Side-chain changes in a minibinder for a dienelactone hydrolase domain

The target was a dienelactone hydrolase domain-containing protein from rosids.

Target sequence: MLFCYTGEERMSSSECCSNPPTLNPSSCTGHVENLGGLDSYVTGSPHSKLALLLVSDVFGFEAPNLRKLADKVAAAGFFVVVPNFFNKDPYAPEDANRPLPVWIKDHRPDKGFEDAKLVLEALKRKGVSSIGAAGFCWGAKVVVELAKRALIQAAVLCHPTFVTVDDIKEVKVPISILGAEFDRISPPEVVKQFEEVLTAKSEVKSHVKIFPKVSHGWTVRYNVEDEAACKSAEEAHQDLLEWLLNHVKGVTSSL

Starting minibinder: MTKEELYELKDILAFEYDEKYDPTDDYDDMDKLIKEMWKAAFNDDFESLEKLIIELIEALDKNS

In silico complex, binder last:
Amino acid sequence: MLFCYTGEERMSSSECCSNPPTLNPSSCTGHVENLGGLDSYVTGSPHSKLALLLVSDVFGFEAPNLRKLADKVAAAGFFVVVPNFFNKDPYAPEDANRPLPVWIKDHRPDKGFEDAKLVLEALKRKGVSSIGAAGFCWGAKVVVELAKRALIQAAVLCHPTFVTVDDIKEVKVPISILGAEFDRISPPEVVKQFEEVLTAKSEVKSHVKIFPKVSHGWTVRYNVEDEAACKSAEEAHQDLLEWLLNHVKGVTSSL
Amino acid sequence: MTKEELYELKDILAFEYDEKYDPTDDYDDMDKLIKEMWKAAFNDDFESLEKLIIELIEALDKNS
């Protein structure tokens, strides 16, 4: 997976992995630009009529594995946007003064939903005609709120947080839910309740899968040196991409 | 506390617990509280959910 980074050496190209966020510079294809009022990691062709919005977990848009996923799905023909929902104030577990209950008051999912709408409007102004979204943990709540209002063509929720059965009852677009066997926030029992609701909704296409032997966050929070963890994350990435190809790429009507 | 606030607090506490305690380790008492919270939330049993949230907060404080 590493291809451009050798310690202190940096690539000189403005379009390459010259600005690694936290671990190593693994992406050479994207850059940060302002979109809809939010700095956003963007990758893929800016002229594509197909876009994906990737909504981060509480660790924010600089997470290297999330950016790698953005590059991967962009290679399938999407313009991909990863917005900075937290204004460079992601959750820092080591900060004892800002535990999650305190941090979340500054970074409400309902504010994330309002900001996401501004990004979607900016994408439409750029000529995008079909937009899918995937949300991870915290980001799953933002994405499900978009899906309840048919503001996107398709949704993927990964190891969701703050998502309720009532939310799922209101979804109006094709939705995939990718859950973890060892998730204490949305455990298999809760994910199966989501599946039961979705199965009863004949008007909404859905796919629900519980991945064995993985924990909350496995899709974007893994050690790139751990081959088993990478493999497990990549299995979810493949399912995510397949869903979005099926339901975003097949839509030709305006948003 | 509203229904929405109670459900959010449940998930916040479950996240903090999940970040702090490996899900493959044996934490029988606290994992039982988590499971009872899921049941209470599913059944819209907000009185039980609020009580279980308080018990989880106390357990997390005791182990920190």
């Amino acid at each position: 997976m590493l291809f451009c980074y050798t310690g202190e050496e940096r690539m000189s190209s403005s379009e390459c992995c010259s600005n690694p966020p936290t671990l190593n510079p693994s992406s050479c294809t994207g850059h940060v630009e302002n979109l809809g009022g939010l700095d956003s990691y963007v990758t893929g062709s800016p002229h594509s009529k197909l876009a994906l919005l990737l909504v981060s977990d509480v660790f924010g848009f600089e997470a290297p594995n999330l950016r790698k996923l953005a590059d991967k799905v962009a290679a399938a023909g999407f313009f991909v946007v990863v917005p900075n929902f937290f204004n460079k104030d992601p959750y820092a577990p080591e900060d004892a003064n800002r535990p999650l209950p305190v941090w979340i008051k500054d970074h409400r999912p309902d504010k994330g939903f309002e900001d996401a709408k501004l990004v979607l409007e900016a994408l439409k102004r750029k000529g995008v005609s079909s937009i899918g979204a995937a949300g991870f943990c915290w980001g799953a709540k933002v994405v499900v709120e978009l899906a309840k209002r048919a503001l996107i063509q398709a949704a993927v929720l990964c190891h969701p947080t703050f998502v309720t059965v009532d939310d799922i009852k209101e979804v109006k677009v094709p939705i995939s839910i990718l859950g973890a066997e060892f998730d204490r926030i949305s455990p298999p029992e809760v994910v199966k309740q989501f599946e039961e609701v979705l199965t009863a909704k004949s008007e909404v296409k859905s796919h629900v899968k519980i991945f064995p032997k993985v924990s909350h966050g496995w899709t974007v929070r893994y050690n790139v040196e751990d081959e088993a963890a990478c493999k497990s994350a990549e299995e979810a990435h493949q399912d995510l991409l397949e869903w979005l190809l099926n339901h975003v790429k097949g839509v030709t009507s305006s948003l | 506390m509203t229904k929405e606030e109670l459900y959010e607090l449940k998930d916040i506490l479950a996240f903090e617990y999940d970040e702090k305690y490996d899900p493959t380790d044996d934490y029988d008492d606290m994992d039982k509280l988590i499971k009872e919270m899921w049941k209470a939330a599913f059944n819209d049993d907000f009185e039980s959910l609020e009580k279980l949230i308080i018990e989880l907060i106390e357990a997390l404080d005791k182990n920190s």

Every structure and binding outcome described here was predicted by computation, and none was measured.

1. Changing binder F to R at position 15 and D to N at position 18 gave a much poorer predicted binder than the starting design, which remained the incumbent. F15 had nestled among target F59, L100, C137, I185 and H216, while D18 formed a salt bridge with target R184. The mutant could not be placed reliably on the target. A charge in a largely nonpolar pocket, the loss of an ion pair, or both may have been responsible.

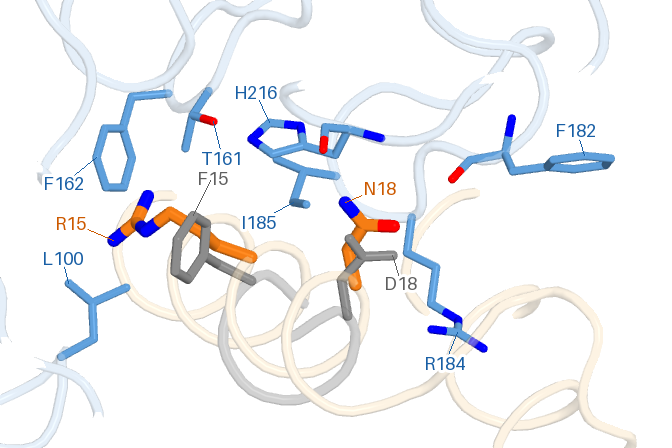
F to R at 15 and D to N at 18, overlaid on the earlier pose, with old side chains gray, new ones orange and target residues, including L100, R184 and I185, blue. Here and below, any dashes link polar atoms that lie close in one sampled model; the text goes by what most predictions agree on, which may be fewer bonds.

2. Together, D to Y at position 22 and I to Y at position 34 were predicted to be very harmful. In the binder's loop, residue 22 traded a backbone hydrogen bond to target R184 for contact with target S215. In the second helix, Y34 packed and hydrogen-bonded against R184, which I34 had only grazed, but binder W38 lost its own bond to that arginine's backbone. The new rings may have displaced better interactions.

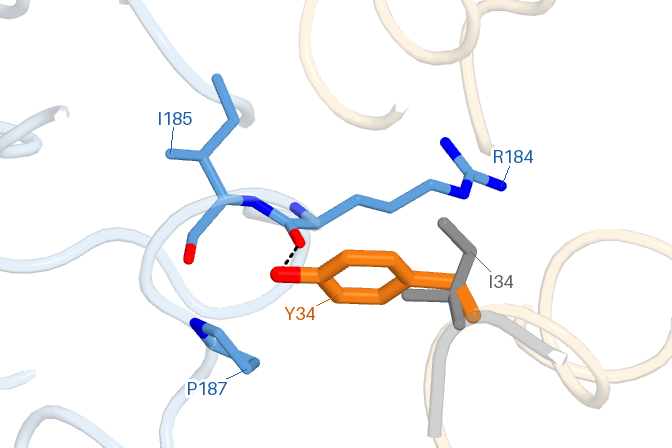
I to Y at 34, with target R184, I185 and P187.

3. The single change of E to Y at position 8 was predicted to be harmless but brought no gain, and was not kept. This first-helix residue still lay against target F162, while its salt bridge with target R108 disappeared, as did the contact between binder Y7 and target T164. The ion pair seemed dispensable.

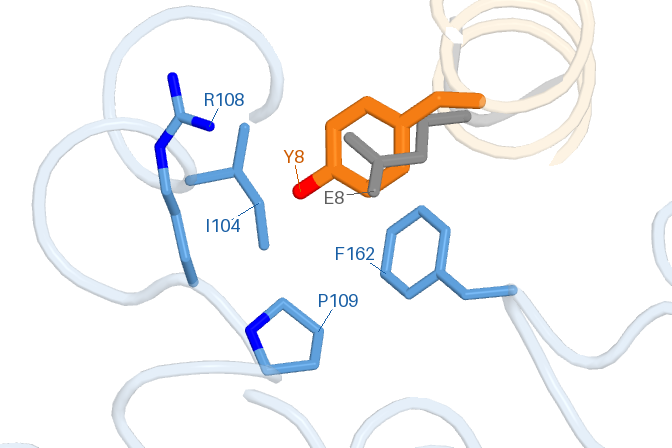
E to Y at 8, with target I104, R108 and F162.

4. With Y to Q at position 21 and F to A at position 42, predicted binding was about the same, and the incumbent stayed. Binder Q21 leaned on target R184, but the backbones of residues 21 and 22 no longer hydrogen-bonded to it. A42 scarcely reached target Q193, where the phenyl ring had rested, suggesting that a large aromatic was unnecessary there.

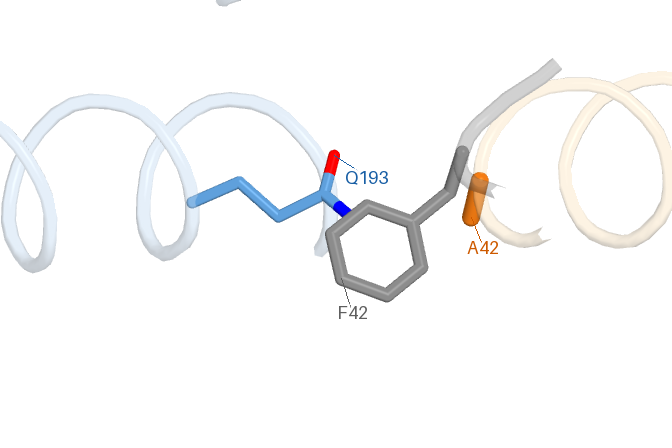
F to A at 42, beside target Q193.

5. The mutant carrying A to I at position 14 and Y to W at position 21 was a poorer predicted binder. Binder I14 touched target R184 as well as I185, but W21 made no lasting contact, giving up a backbone hydrogen bond to R184. Binder D18 also stopped packing against R184 and I185, and Y7 left target T164. Added bulk at either site may have unsettled the fit.

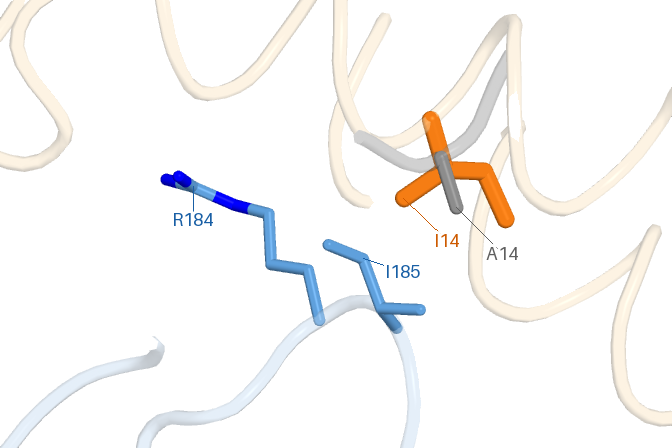
A to I at 14, with target R184 and I185.

6. Changing Y to F at position 17 and F to L at position 42 produced a much better predicted binder, which became the incumbent. Both residues kept their partners, target R184 and Q193 respectively. Binder D18 gained a hydrogen bond to the R184 backbone while nearing the like charge of target D183, binder P23 reached target S215, and binder E16 let go of target L100. The smaller side chains may have let the binder settle differently, although neither change was tested alone.

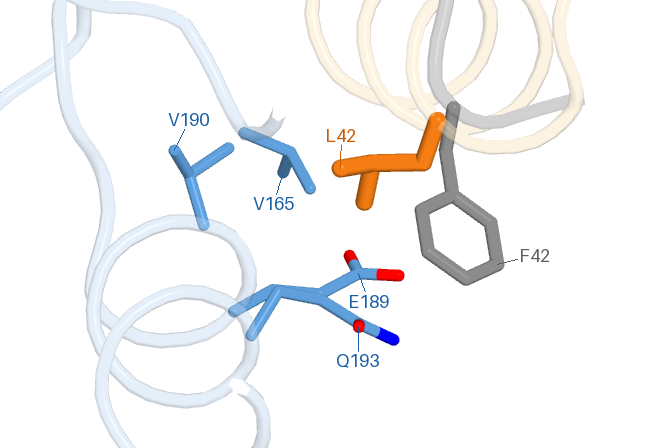
F to L at 42, with target V165, E189, V190 and Q193.

7. The pairing of D to P at position 11 with D to G at position 18 was predicted to be very harmful. Binder D11 had hydrogen-bonded to the backbone of target F162 and touched T161 and I185, while D18 had held target R184. No dependable bound arrangement emerged. Both changes removed a carboxylate, and since proline and glycine tend to destabilize helices, the first helix itself may have suffered.

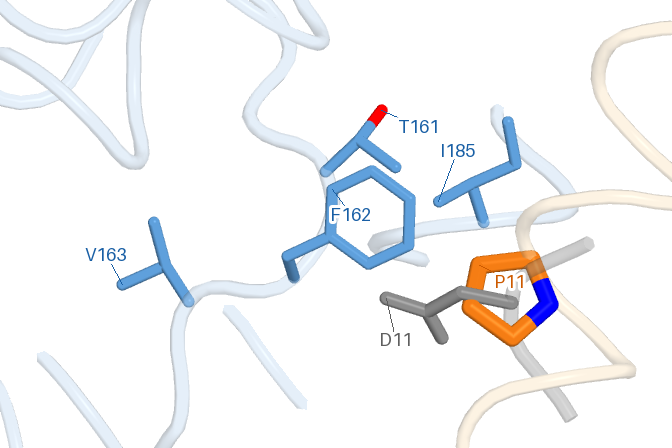
D to P at 11, with target T161, F162, V163 and I185.

8. Changing F to Y at position 17 and D to E at position 18 made a far poorer predicted binder. Y17 still lay on target R184, and the longer E18 kept the salt bridge while touching target H216 instead of I185. Binder F15 lost contact with H216, and the backbone of binder D25 lost a hydrogen bond to R184. These shifts did not reveal whether the restored hydroxyl or the longer acid mattered more.

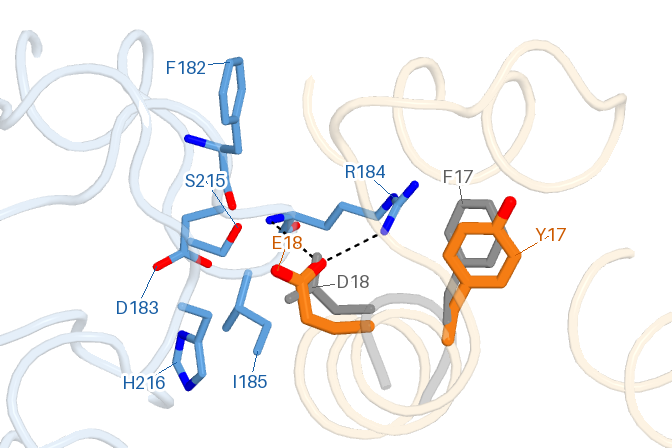
F to Y at 17 and D to E at 18, with target D183, R184, I185 and H216.

9. On its own, E to Q at position 8 was predicted to be harmless, leaving the incumbent in place. The neutral amide gave up the salt bridge with target R108 and stayed against target F162. As with tyrosine in mutant 3, the position appeared not to need a charge.

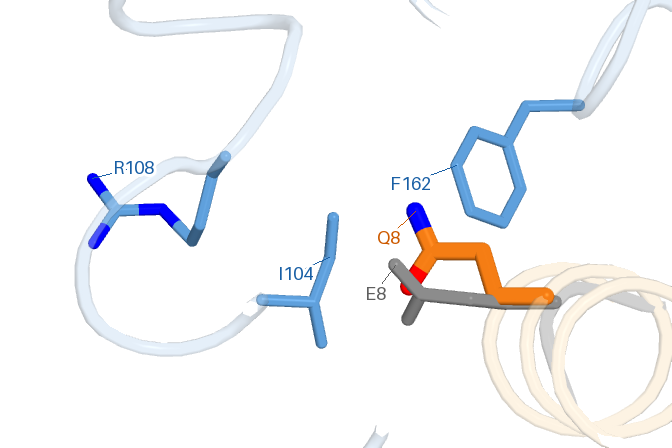
E to Q at 8, with target I104, R108 and F162.

10. The change of W to H at position 38 was predicted to be helpful and was carried forward. Histidine, which also offers a ring NH, preserved the hydrogen bond to the backbone of target R184 and the contacts with P187 and V190, but no longer pressed against R184 or I185. Binder F15 exchanged target H216 for Y91, and binder E19 gained a hydrogen bond to that tyrosine. Binder D18 moved clear of target D183, losing its bond to the R184 backbone. The smaller ring probably allowed a more comfortable seating.

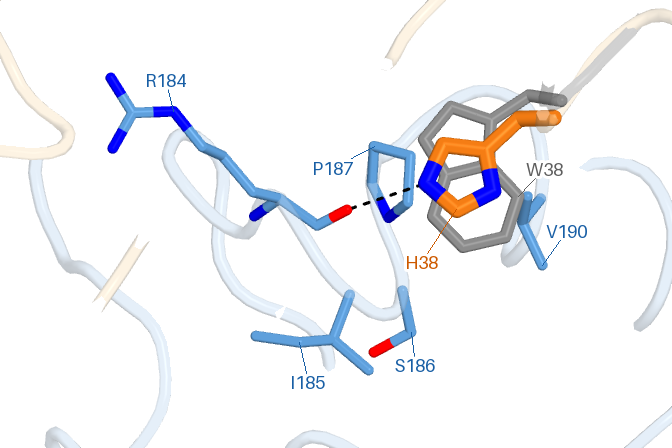
W to H at 38, with target R184, I185, P187 and V190.

11. Combining F to Q at position 17 with E to S at position 19 was predicted to be harmful. The short serine lost the glutamate's hydrogen bond and packing with target Y91. Q17 bonded through its backbone to target R184 in place of the ring contact, and that arginine lost its salt bridge with binder D18 and its bonds to the backbones of binder Y21 and D22. The phenyl ring may have helped hold the arginine in position.

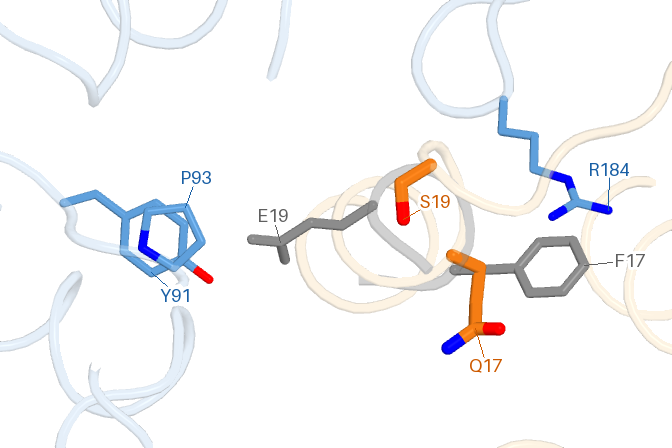
F to Q at 17 and E to S at 19, with target Y91, P93 and R184.

12. The mutant with Y to N at position 7 and I to L at position 34 was a better predicted binder and replaced the incumbent. N7 touched target T164 as tyrosine had, while L34 settled against target R184, which isoleucine had hardly reached. Contacts from binder D18 to target I185 and from binder P23 to target S215 were lost. Leucine's shape may have suited the arginine better, but its contribution was not isolated.

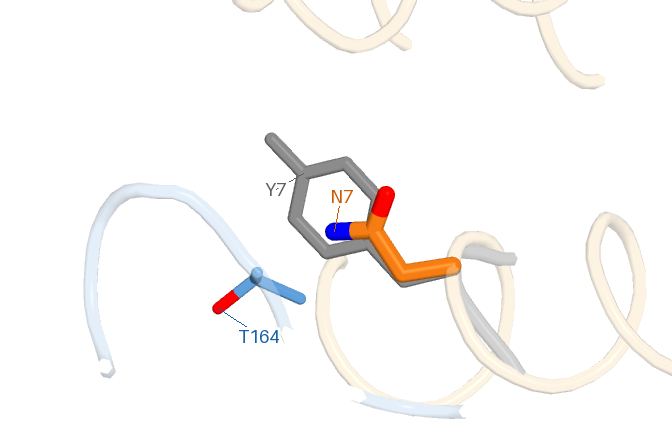
Y to N at 7, beside target T164.

13. Changing D to Q at position 31 and L to Y at position 34 was predicted to be very harmful. Binder D31 had formed a salt bridge with target R184, whereas Q31 merely brushed it. Y34 still met the arginine, but binder Y21 lost its backbone bond there and binder E19 left target Y91. New contacts from binder A14 and F15 evidently did not compensate. Lost charge and crowding were both plausible causes, the latter recalling mutant 2.

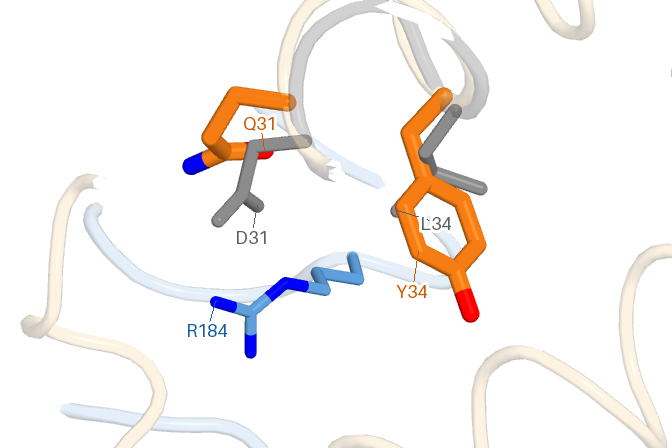
D to Q at 31 and L to Y at 34, with target R184.

14. Taken together, N to E at position 7 and D to E at position 18 were predicted to be harmless, and the incumbent was retained. E7 stayed on target T164. E18 kept the salt bridge with target R184, bonded to its backbone and reached target H216, though it also approached the negative target D183. This tolerance hinted that tyrosine at 17 had been the problem in mutant 8, but the surrounding sequence differed.

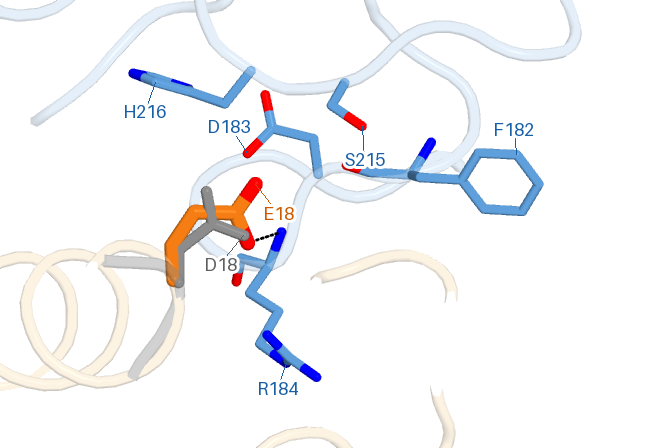
D to E at 18, with target D183, R184 and H216.

15. With F to Y at position 15 and K to N at position 35, the mutant was a comparable predicted binder and was not adopted. Y15 remained against target L100 and I185, touching C137 instead of Y91. Binder K35 had only skimmed target E189, so there was probably little to lose, and binder L42 shifted from target V190 to E189. The pocket around residue 15 appeared to accept either ring.

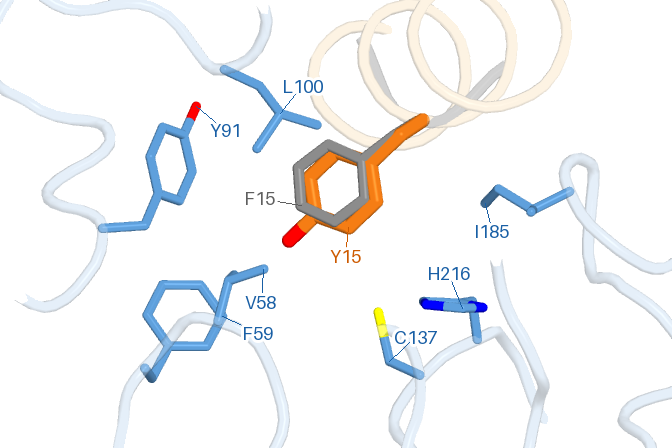
F to Y at 15, with target Y91, L100, C137 and I185.

16. Changing D to Y at position 25 and L to D at position 34 yielded a much poorer predicted binder. D34 made only glancing contact with target R184, despite their opposite charges. The binder's loop lost its backbone bonds to R184 from residues 21, 22 and 25, and P23 left target F182. A disturbed loop, the loss of nonpolar packing, or both could explain the result.

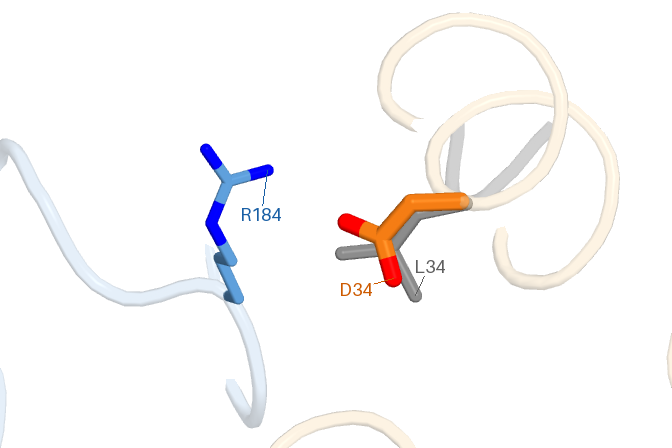
L to D at 34, beside target R184.

The best design overall was mutant 12, a far better predicted binder than the start, with a confidently modelled interface. It carried Y to N at position 7, Y to F at 17, I to L at 34, W to H at 38 and F to L at 42.

Final sequence: MTKEELNELKDILAFEFDEKYDPTDDYDDMDKLLKEMHKAALNDDFESLEKLIIELIEALDKNS

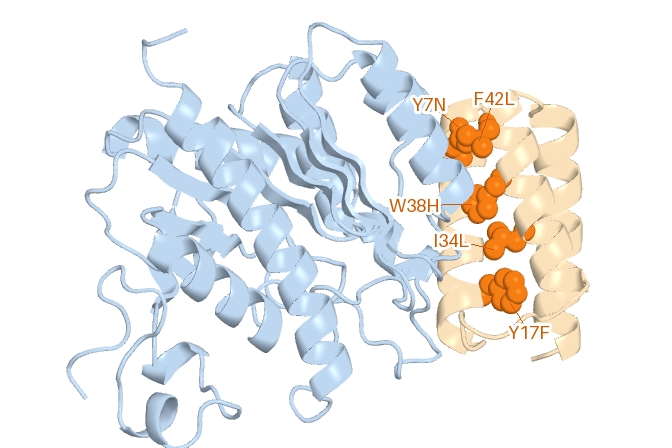
The final complex, with the target pale blue, the binder pale orange and side chains that differ from the start as orange spheres.

Above all, the predictions favored a binder that surrounded target R184: acids at positions 18 and 31, nonpolar phenylalanine and leucine at 17 and 34, and backbone hydrogen bonds from loop residues 21, 22 and 25. Histidine at 38, bonding to the arginine's backbone, was the only improvement traced to a single change. Elsewhere, the favored binder placed an aromatic ring at 15 against target L100 and I185, aspartate at 11 by the backbone of target F162, glutamate at 19 by target Y91, and leucine at 42 against target V190 and Q193. Binder positions 7, 8 and 35 were permissive.

The predictions disfavored mutants with a charge at 15, proline or glycine in the first helix, neutral residues at 18 or 31, tyrosine or aspartate at 34, more polar residues at 17, serine at 19, or added bulk at 14 or in the loop. Each of those changes came with another, so their individual costs remained inferences.